An antibody Fv against an actinomycete peptidase S74 domain-containing protein

Target, a peptidase S74 domain-containing protein from Actinomycetes, possibly a single domain of it: MEPVTPAPASPSAPPPVSGGAEGEPVDGHRVLDAVAALPISTWRYQWEPEGVRHLGPMAQDWQSVIGLGADGRTIPTVDAIGVLLTSVQALERRVRELEGRLGRLTGVPGPPGPGG

Starting antibody Fv: VH: QVQLVQSGAEVKKPGASVKVSCKASGYTFKYSVISWVRQAPGQGIEWMGWIKPIVGIANYAQKVQGRVTMTTDRSTSTAYMDLRSLRSDDTAVYYCARTPISTRRRPLDNGAMDVWGQGTTVTVSS VL: DVVMTQSPLSLPVTLGQPASISCRSSQSVVNSGGDNTLNWFQQRPGQSPRRLIYKASNRASGVPDRFSGSGSGTDFTLKISRVEAEDVGFYYCMQSLGNTPTFGGGTKVEIK

In silico complex, binder last:
């Protein structure tokens, strides 16, 4: 039985460029704070018919507040999804922390007073 | 009043690093972009990068990518630019400048670099 | 990157007379909101730059009304209606459309 020798993979594809040291950790609380500050409206691109409406940030506000992949005219879908996922994770952690605090508070009530 | 105050002049040897600070006052620090530019003697203005304290993201000019790190300390309202592996052609005056961001609660003008620091002279010589 | 070309490089003017500086971009600097993301800066000798104009035509706070900006898309102009001695220095345009702002090469204004 002979081993199969695969053809060499193409060595030349450039790696993606990252926005800092490769794979920098993300501060989810900062991302969530930025999303909360982001203006949200209904809008359309100038080249779209008057009946078209989108809901979300304008590209220039995305550029101003977030800036990932921004060109001042469009919002990159990959980066928008990443920001949303990060924000959902930060919210989920905050909810879990609040539920824990609520459980500790409700687990401590003394007996009700008489007639109460 | 809105103010950006930079650290003092630096004299460095080739191969060294320099870290320039930019302390902001008179506004809420996280609601701005801090840009860094430089101006070599007798030359125009060259953009080096920006950092957004609100989201913690930086973006660098291609020419200095890999040699520069921009950071902020929100507790002291200070931005930093760390330029490494200095060369003689890094000799310049370095400026920080802010761009306010327009948020849901604070609509501001949409211009850029409305306030500038006083500049920091960095001299790189053998 | 968007290339910003200023003309003239040097602009000698007589006190009290108008001055005009041109700035061209290699591509449109209009954002999705329809704003021209074009800024003008003044740098007096020995000083930091200061912003004069934003969004092509809006004067920054504290800038005298003798300064005005005009143009759209790729062609922009800074005008000084009556040059004063304090207007000596360098003037720069800058586009801020996307993630990489770029400056023009500058125009030196001097009194002849």
């Amino acid at each position: 039985m002979e081993p199969v020798t695969p053809a060499p993979a193409s060595p030349s594809a450039p790696p993606p460029v990252s926005g800092g040291a490769e794979g920098e950790p993300v501060d989810g609380h900062r991302v969530l704070d930025a999303v909360a500050a982001l203006p949200i409206s209904t809008w359309r691109y100038q080249w779209e018919p008057e009946g078209v409406r989108h809901l979300g940030p304008m590209a220039q506000d995305w550029q101003s507040v977030i800036g990932l992949g921004a060109d001042g005219r469009t919002i990159p879908t990959v980066d928008a999804i990443g920001v949303l996922l990060t924000s959902v994770q930060a919210l989920e952690r905050r909810v879990r922390e609040l539920e824990g605090r609520l459980g500790r508070l409700t687990g401590v009530p003394g007996p009700p007073g008489p007639g109460g | 009043q809105v103010q950006l105050v930079q650290s003092g002049a630096e004299v460095k040897k080739p191969g060294a690093s320099v870290k320039v600070s930019c302390k902001a006052s008179g506004y809420t620090f996280k609601y701005s972009v801090i840009s860094w530019v430089r101006q070599a003697p007798g030359q125009g203005i060259e953009w080096m990068g920006w950092i957004k304290p609100i989201v913690g993201i930086a973006n660098y000019a291609q020419k200095v990518q890999g040699r520069v790190t921009m950071t902020t300390d929100r507790s002291t309202s200070t931005a930093y630019m760390d330029l490494r592996s200095l060369r003689s052609d890094d000799t310049a005056v370095y400026y920080c400048a802010r761009t306010p961001i327009s948020t849901r609660r604070r609509p501001l003008d949409n211009g850029a670099m409305d306030v500038w620091g006083q500049g920091t002279t960095v001299t790189v010589s053998s | 990157d968007v290339v910003m070309t200023q003309s003239p490089l040097s602009l000698p003017v007589t006190l009290g007379q108008p001055a005009s500086i041109s700035c061209r971009s290699s591509q449109s600097v209009v954002n999705s909101g329809g704003d021209n993301t074009l800024n003008w800066f003044q740098q007096r000798p020995g000083q930091s730059p200061r912003r004069l104009i934003y969004k092509a035509s809006n004067r920054a706070s504290g800038v005298p009304d003798r300064f005005s900006g005009s143009g759209s898309g790729t062609d922009f102009t800074l005008k000084i209606s009556r040059v004063e001695a304090e207007d000596v220095g360098f003037y720069y345009c800058m586009q801020s459309l996307g993630n990489t702002p770029t400056f023009g090469g500058g125009t030196k204004v001097e009194i002849k």

The site comprised helical stretches around target Arg30 to Ala37 and Ala59 to Ile66, with neighboring loops. The heavy chain mainly met the helices, and the light chain lay along the target loop from Gly67 to Arg73. Numbering is sequential along each chain, not by an antibody scheme. All structures and binding effects were computed, and none was measured.

The first mutant had glutamate in place of heavy-chain Ile54, isoleucine in place of Val55 and threonine in place of Gly56, plus arginine in place of light-chain Ser32. It gave a large predicted loss, with no reliable binding mode. Heavy-chain Ile54 and Val55 had rested on target Ala34, a nonpolar spot unlikely to suit glutamate. The new arginine may also have been repelled by target Arg73.

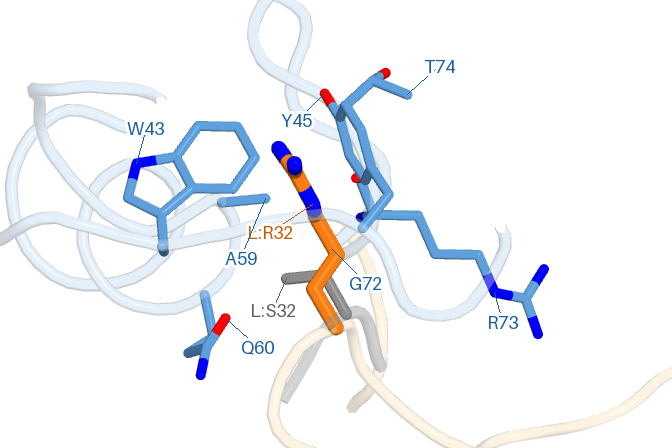
Arginine in place of light-chain Ser32, laid onto the earlier pose near target Gln60 and Arg73, with the old side chain gray, the new orange and target residues blue. Dashes in these pictures mark polar contacts in a single prediction; the discussion ignores those that don't recur across predictions.

Asparagine in place of heavy-chain Lys52, glutamate in place of Gly56 and serine in place of Arg104 accompanied tyrosine in place of light-chain Asn31. This mutant was predicted to bind far worse and could not be placed confidently. Heavy-chain Lys52 had hydrogen-bonded to the target Gln63 backbone, and heavy-chain Arg104 had lain against target Leu38 and Pro39. Shorter side chains may have reached neither patch.

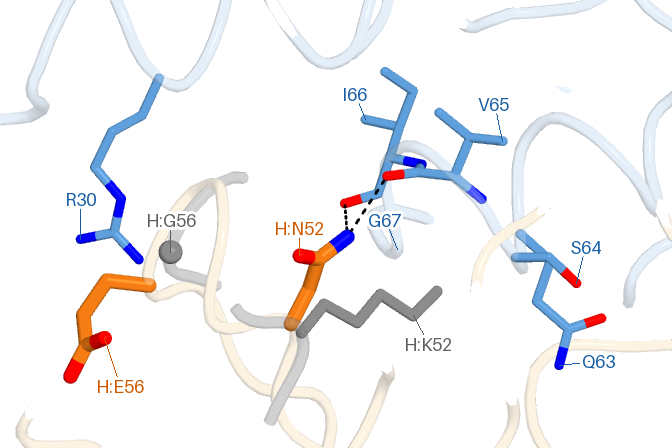
Asparagine and glutamate in place of heavy-chain Lys52 and Gly56, with target Arg30, Gln63 and Ile66.

Threonine in place of light-chain Asn31, leucine in place of Ser32, serine in place of Gly34 and methionine in place of Leu97 were predicted to be severely damaging. No dependable pose emerged. Leucine could not have supplied the side-chain hydrogen bond that light-chain Ser32 could offer target Gln60, though that was only one possible cause.

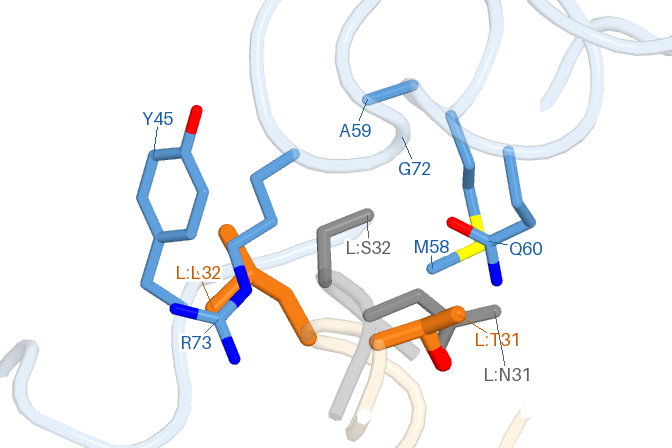
Leucine and threonine in place of light-chain Ser32 and Asn31, with target Gln60, Gly72 and Arg73.

Histidine in place of heavy-chain Ser102 came with lysine in place of light-chain Ser28, leucine in place of Val29 and histidine in place of Ser32. The mutant outperformed the start in silico and became the working design. Light-chain His32 gave up the bond to target Gln60 but nestled among target Trp43, Tyr45, Met58, Ala59 and Arg73, hydrogen-bonding to the Ala59 backbone. A flat, polar ring plausibly suited this partly aromatic pocket.

Target Gln60 now bonded to the light-chain Gly33 backbone, and heavy-chain His102 bonded to target Asp61 and Ser64. Light-chain Lys28 kept only the backbone bond to target Arg73, Leu29 still just grazed that residue, and light-chain Asn99 lost its bond to target Ala70. Credit could not be divided among the replacements.

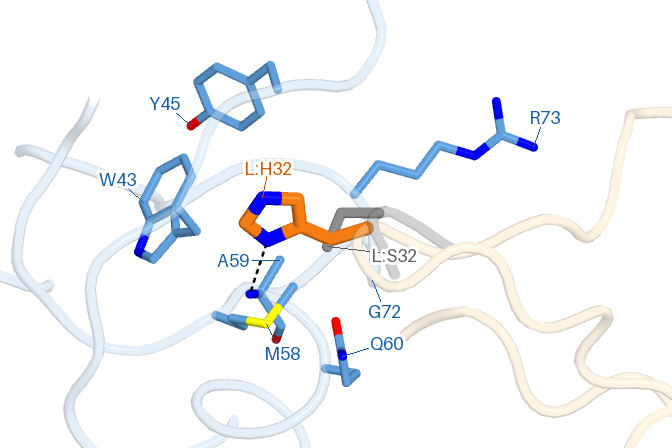
Histidine in place of light-chain Ser32, with target Trp43, Tyr45, Met58, Ala59 and Arg73.

Valine in place of both heavy-chain Ile57 and Ala58, with glycine in place of light-chain Val30 and valine in place of Gly34, brought a large predicted loss. The pose was unresolved. Shortening heavy-chain Ile57 may have weakened its contact with target Leu68, and glycine may have loosened the light-chain backbone that bonded to target Arg73.

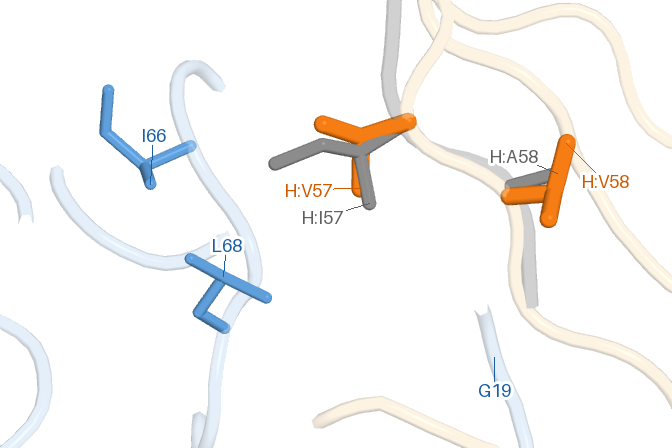
Valines in place of heavy-chain Ile57 and Ala58, laid onto the earlier pose near target Ile66 and Leu68.

A mutant with histidine in place of heavy-chain Pro53 and serine in place of light-chain Asn31 was predicted to bind worse. The histidine kept the backbone bond to target Arg30 and added a second bond, while the serine only brushed target Gln60, where asparagine had packed. That lost packing, or the loss of proline's rigidity, may have outweighed the added contacts.

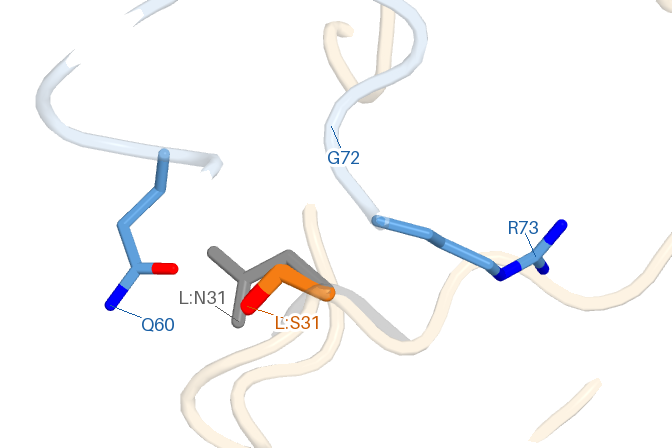
Serine in place of light-chain Asn31, with target Gln60, Gly72 and Arg73.

Serine in place of heavy-chain Asn59 was combined with threonine in place of light-chain Asn31, serine in place of Gly34 and aspartate in place of Leu97. The combination underperformed badly in silico, leaving no trustworthy pose. Light-chain Leu97 had covered target Gly72 and Arg73. Aspartate offered less nonpolar surface and may have been repelled by target Asp71.

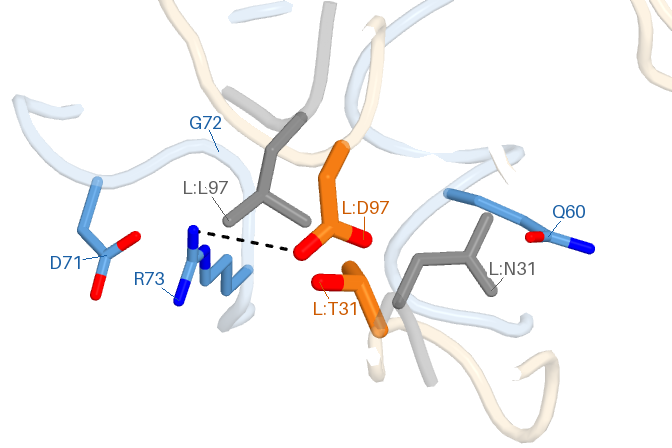
Aspartate and threonine in place of light-chain Leu97 and Asn31, with target Gln60, Asp71 and Arg73.

Serine in place of heavy-chain Thr103 and proline in place of light-chain Gly98 were predicted to be highly damaging. The serine still sat on target Ala37. The proline leaned on target Asp71 but lacked glycine's backbone bond to target Gln63, perhaps because proline has no amide hydrogen. Bonds from heavy-chain Lys52, heavy-chain His102 and light-chain Val30 also disappeared, suggesting a wider shift.

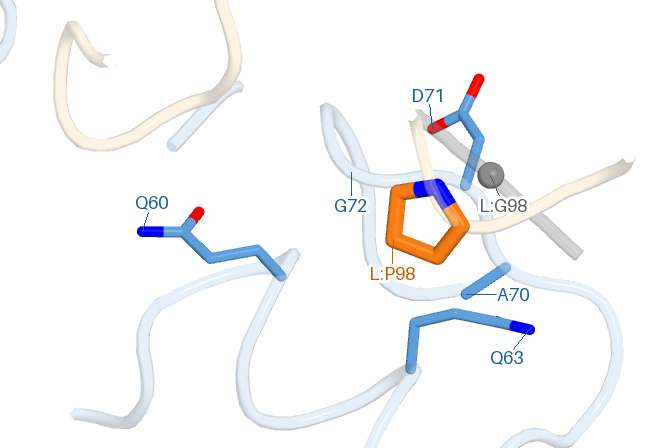
Proline in place of light-chain Gly98, with target Gln63, Ala70 and Asp71.

With threonine in place of light-chain Leu29, tyrosine in place of Gly33, serine in place of Gly34 and isoleucine in place of Leu97, the predicted loss was large. The model found no convincing placement. Light-chain Gly33 had bonded to target Gln60 through its backbone, an approach that may have left little room for a ring.

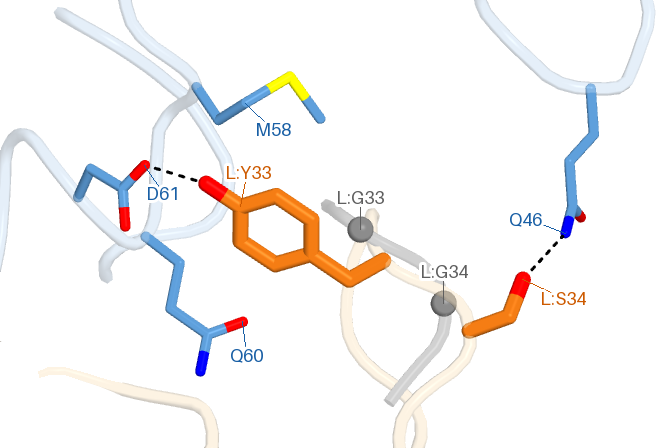
Tyrosine and serine in place of light-chain Gly33 and Gly34, with target Gln46, Met58 and Gln60.

Tyrosine in place of heavy-chain Lys52 and valine in place of Arg104 were predicted to bind much worse. The tyrosine packed on target Ser64, Ile66 and Gly67 and kept the bond to the Gln63 backbone, but not that to Ser64. The valine retained the backbone bond to target Ala37 while losing arginine's bond to Ala36. Heavy-chain Val55 also left target Val31 and Ala34, so the new packing apparently did not repay these losses.

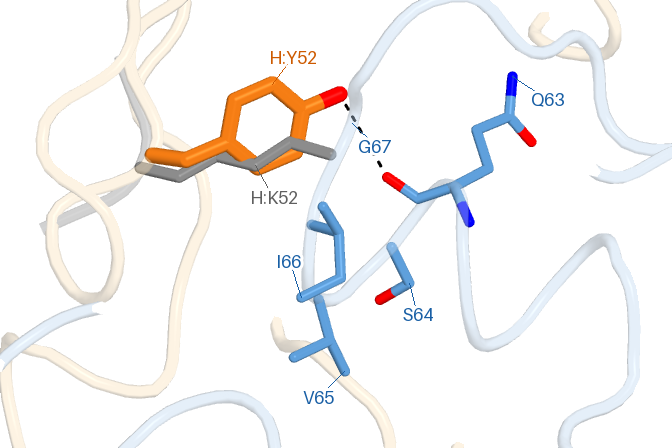
Tyrosine in place of heavy-chain Lys52, with target Gln63 to Gly67.

Leucine in place of heavy-chain Ile101 and tryptophan in place of Thr103 underperformed by a wide margin in silico. No credible complex was obtained. The original residues had rested on target Ser64 and Ala37, respectively, and tryptophan may have been too bulky for that close fit.

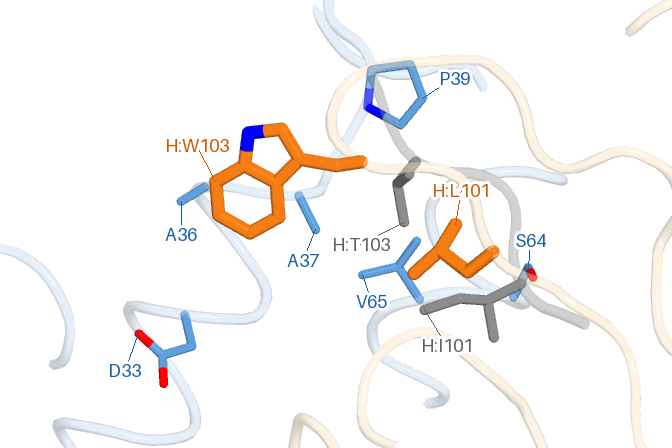
Leucine and tryptophan in place of heavy-chain Ile101 and Thr103, with target Ala37, Ser64 and Val65.

Glycine in place of heavy-chain Ile54 joined arginine in place of both light-chain Gly33 and Leu97 and lysine in place of Gly98. A large predicted loss followed, without a settled pose. Glycine removed the side chain covering target Ala34, and the added positive charges may have been unwelcome near target Arg73.

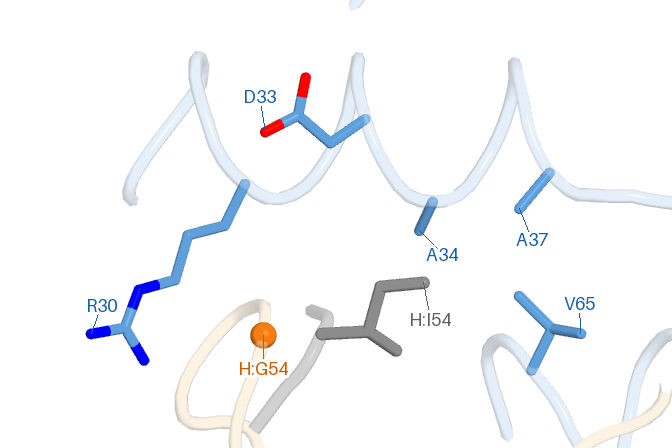
Glycine in place of heavy-chain Ile54, laid onto the earlier pose near target Ala34 and Ala37.

Glutamate in place of heavy-chain Lys52, paired with arginine in place of His102, was predicted to bind far worse. Its placement was uncertain. Lysine had donated hydrogen bonds to the backbone of target Gln63 and Ser64, which a carboxylate could not do. Whether arginine could take over histidine's bond to target Asp61 remained unknown.

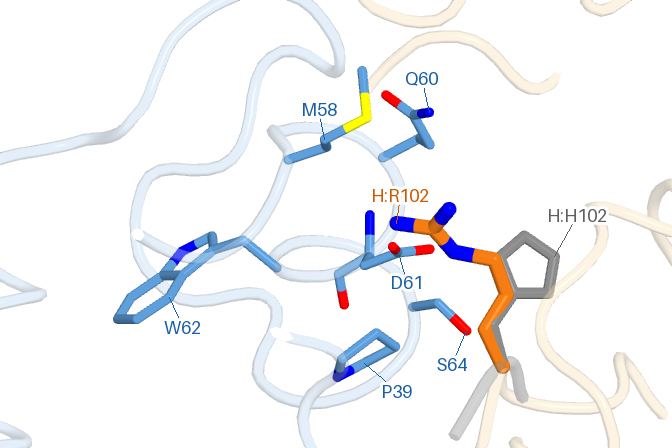
Arginine in place of heavy-chain His102, laid onto the earlier pose near target Asp61 and Ser64.

Isoleucine in place of light-chain Gly33 and tyrosine in place of Ser96 were predicted to be very damaging, and the pose was again undefined. Light-chain Ser96 had made no steady target contact, so any harm there may have been indirect. Isoleucine could have disturbed the backbone approach to target Gln60.

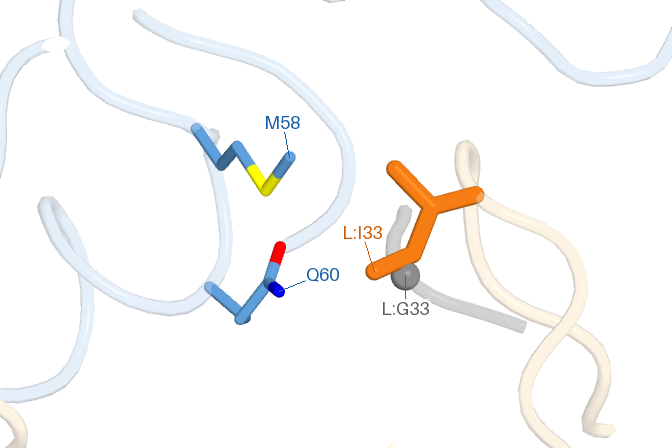
Isoleucine in place of light-chain Gly33, with target Met58 and Gln60.

Arginine in place of heavy-chain Lys52 and serine in place of light-chain Lys28 gave a predicted gain, and both entered the working design. Arginine kept the bonds to the target Gln63 and Ser64 backbone and added packing on Ile66 and Gly67, plausibly through its broad, flat tip. The restored serine kept the backbone bond to target Arg73 and removed a positive charge near it, which may also have helped.

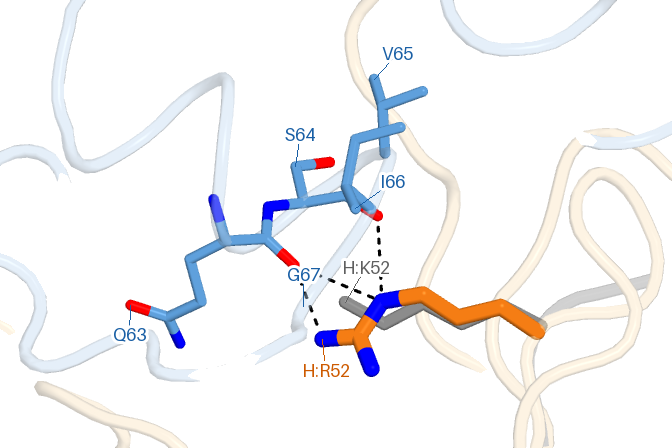
Arginine in place of heavy-chain Lys52, with target Gln63 to Gly67.

Serine in place of heavy-chain His102 and tyrosine in place of light-chain Gly34 were predicted to be advantageous and were carried into the working design. Tyrosine lay against target Gln46, which glycine had scarcely reached. Heavy-chain Val33 gained contact with target Ser64, and light-chain Asn99 regained its bond to target Ala70. Yet serine surrendered histidine's bonds to target Asp61 and Ser64, and heavy-chain Arg52 lost its bond to target Ser64, so the contacts only partly explained the result.

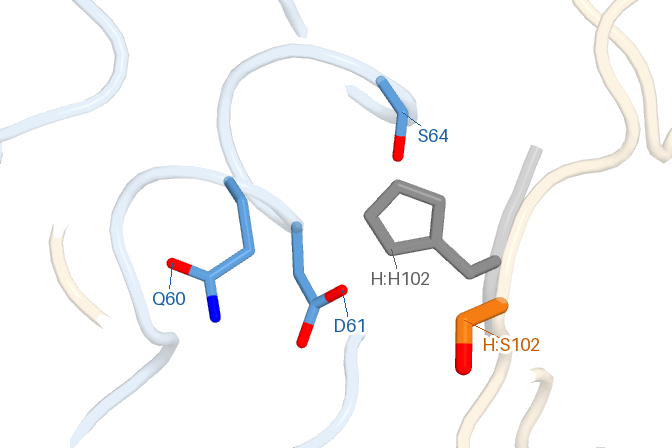
Serine in place of heavy-chain His102, with target Gln60, Asp61 and Ser64.

Leucine in place of heavy-chain Arg52 and tyrosine in place of Ile101 underperformed heavily in silico, with no reliable pose. Leucine could not reproduce arginine's hydrogen bond to the target Gln63 backbone, and tyrosine may have crowded target Ser64.

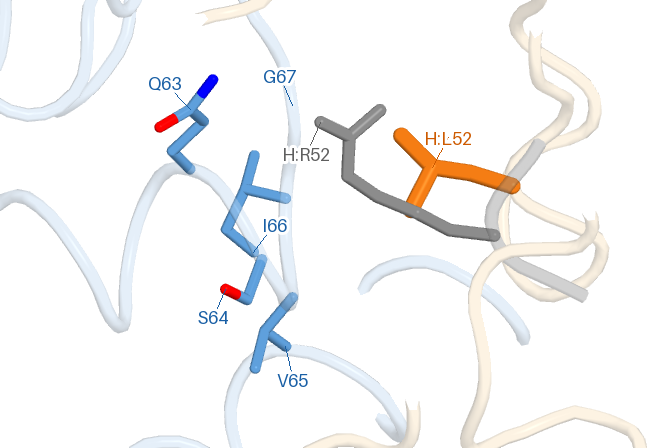
Leucine in place of heavy-chain Arg52, with target Gln63 to Gly67.

The best design overall differed from the start at heavy-chain Arg52 and light-chain Leu29, His32 and Tyr34. It was predicted to bind far better than the start, with moderate confidence in the modelled interface.

Its sequence was: VH: QVQLVQSGAEVKKPGASVKVSCKASGYTFKYSVISWVRQAPGQGIEWMGWIRPIVGIANYAQKVQGRVTMTTDRSTSTAYMDLRSLRSDDTAVYYCARTPISTRRRPLDNGAMDVWGQGTTVTVSS VL: DVVMTQSPLSLPVTLGQPASISCRSSQSLVNHGYDNTLNWFQQRPGQSPRRLIYKASNRASGVPDRFSGSGSGTDFTLKISRVEAEDVGFYYCMQSLGNTPTFGGGTKVEIK

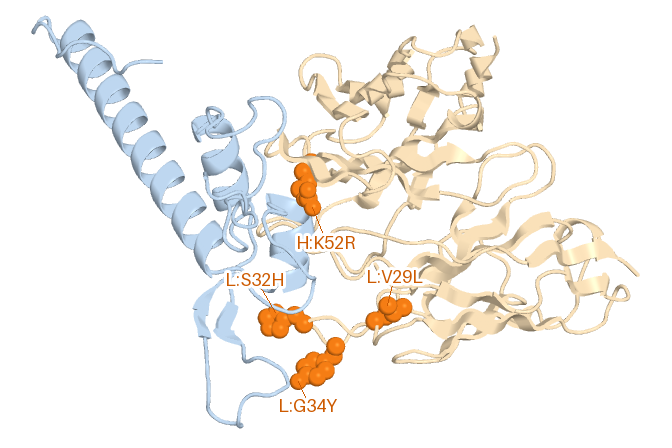
The final complex, with the target pale blue, the binder pale orange and side chains differing from the start as orange spheres.

No replacement was tested alone, so preferences at single positions remained inferences. The predictions favored a long, positive hydrogen-bond donor at heavy-chain position 52, facing the target Gln63 backbone. They favored a polar ring at light-chain position 32, in the pocket by target Trp43 and Tyr45, and an aromatic side chain at light-chain position 34, against target Gln46. They also favored keeping aliphatic heavy-chain Ile54, Val55 and Ile57 on target Ala34, Val31 and Leu68, compact heavy-chain Ile101 and Thr103 on target Ser64 and Ala37, and heavy-chain Arg104 beside target Ala37. Light-chain Asn31 was best left on target Gln60, and light-chain Leu97 on target Gly72 and Arg73.

The predictions argued against adding side chains at light-chain Gly33 and Gly98, whose backbones bonded to target Gln60 and Gln63. They likewise disfavored mutants with uncharged or acidic residues at heavy-chain position 52, large rings at heavy-chain positions 101 or 103, or charge at heavy-chain position 54 or light-chain position 97.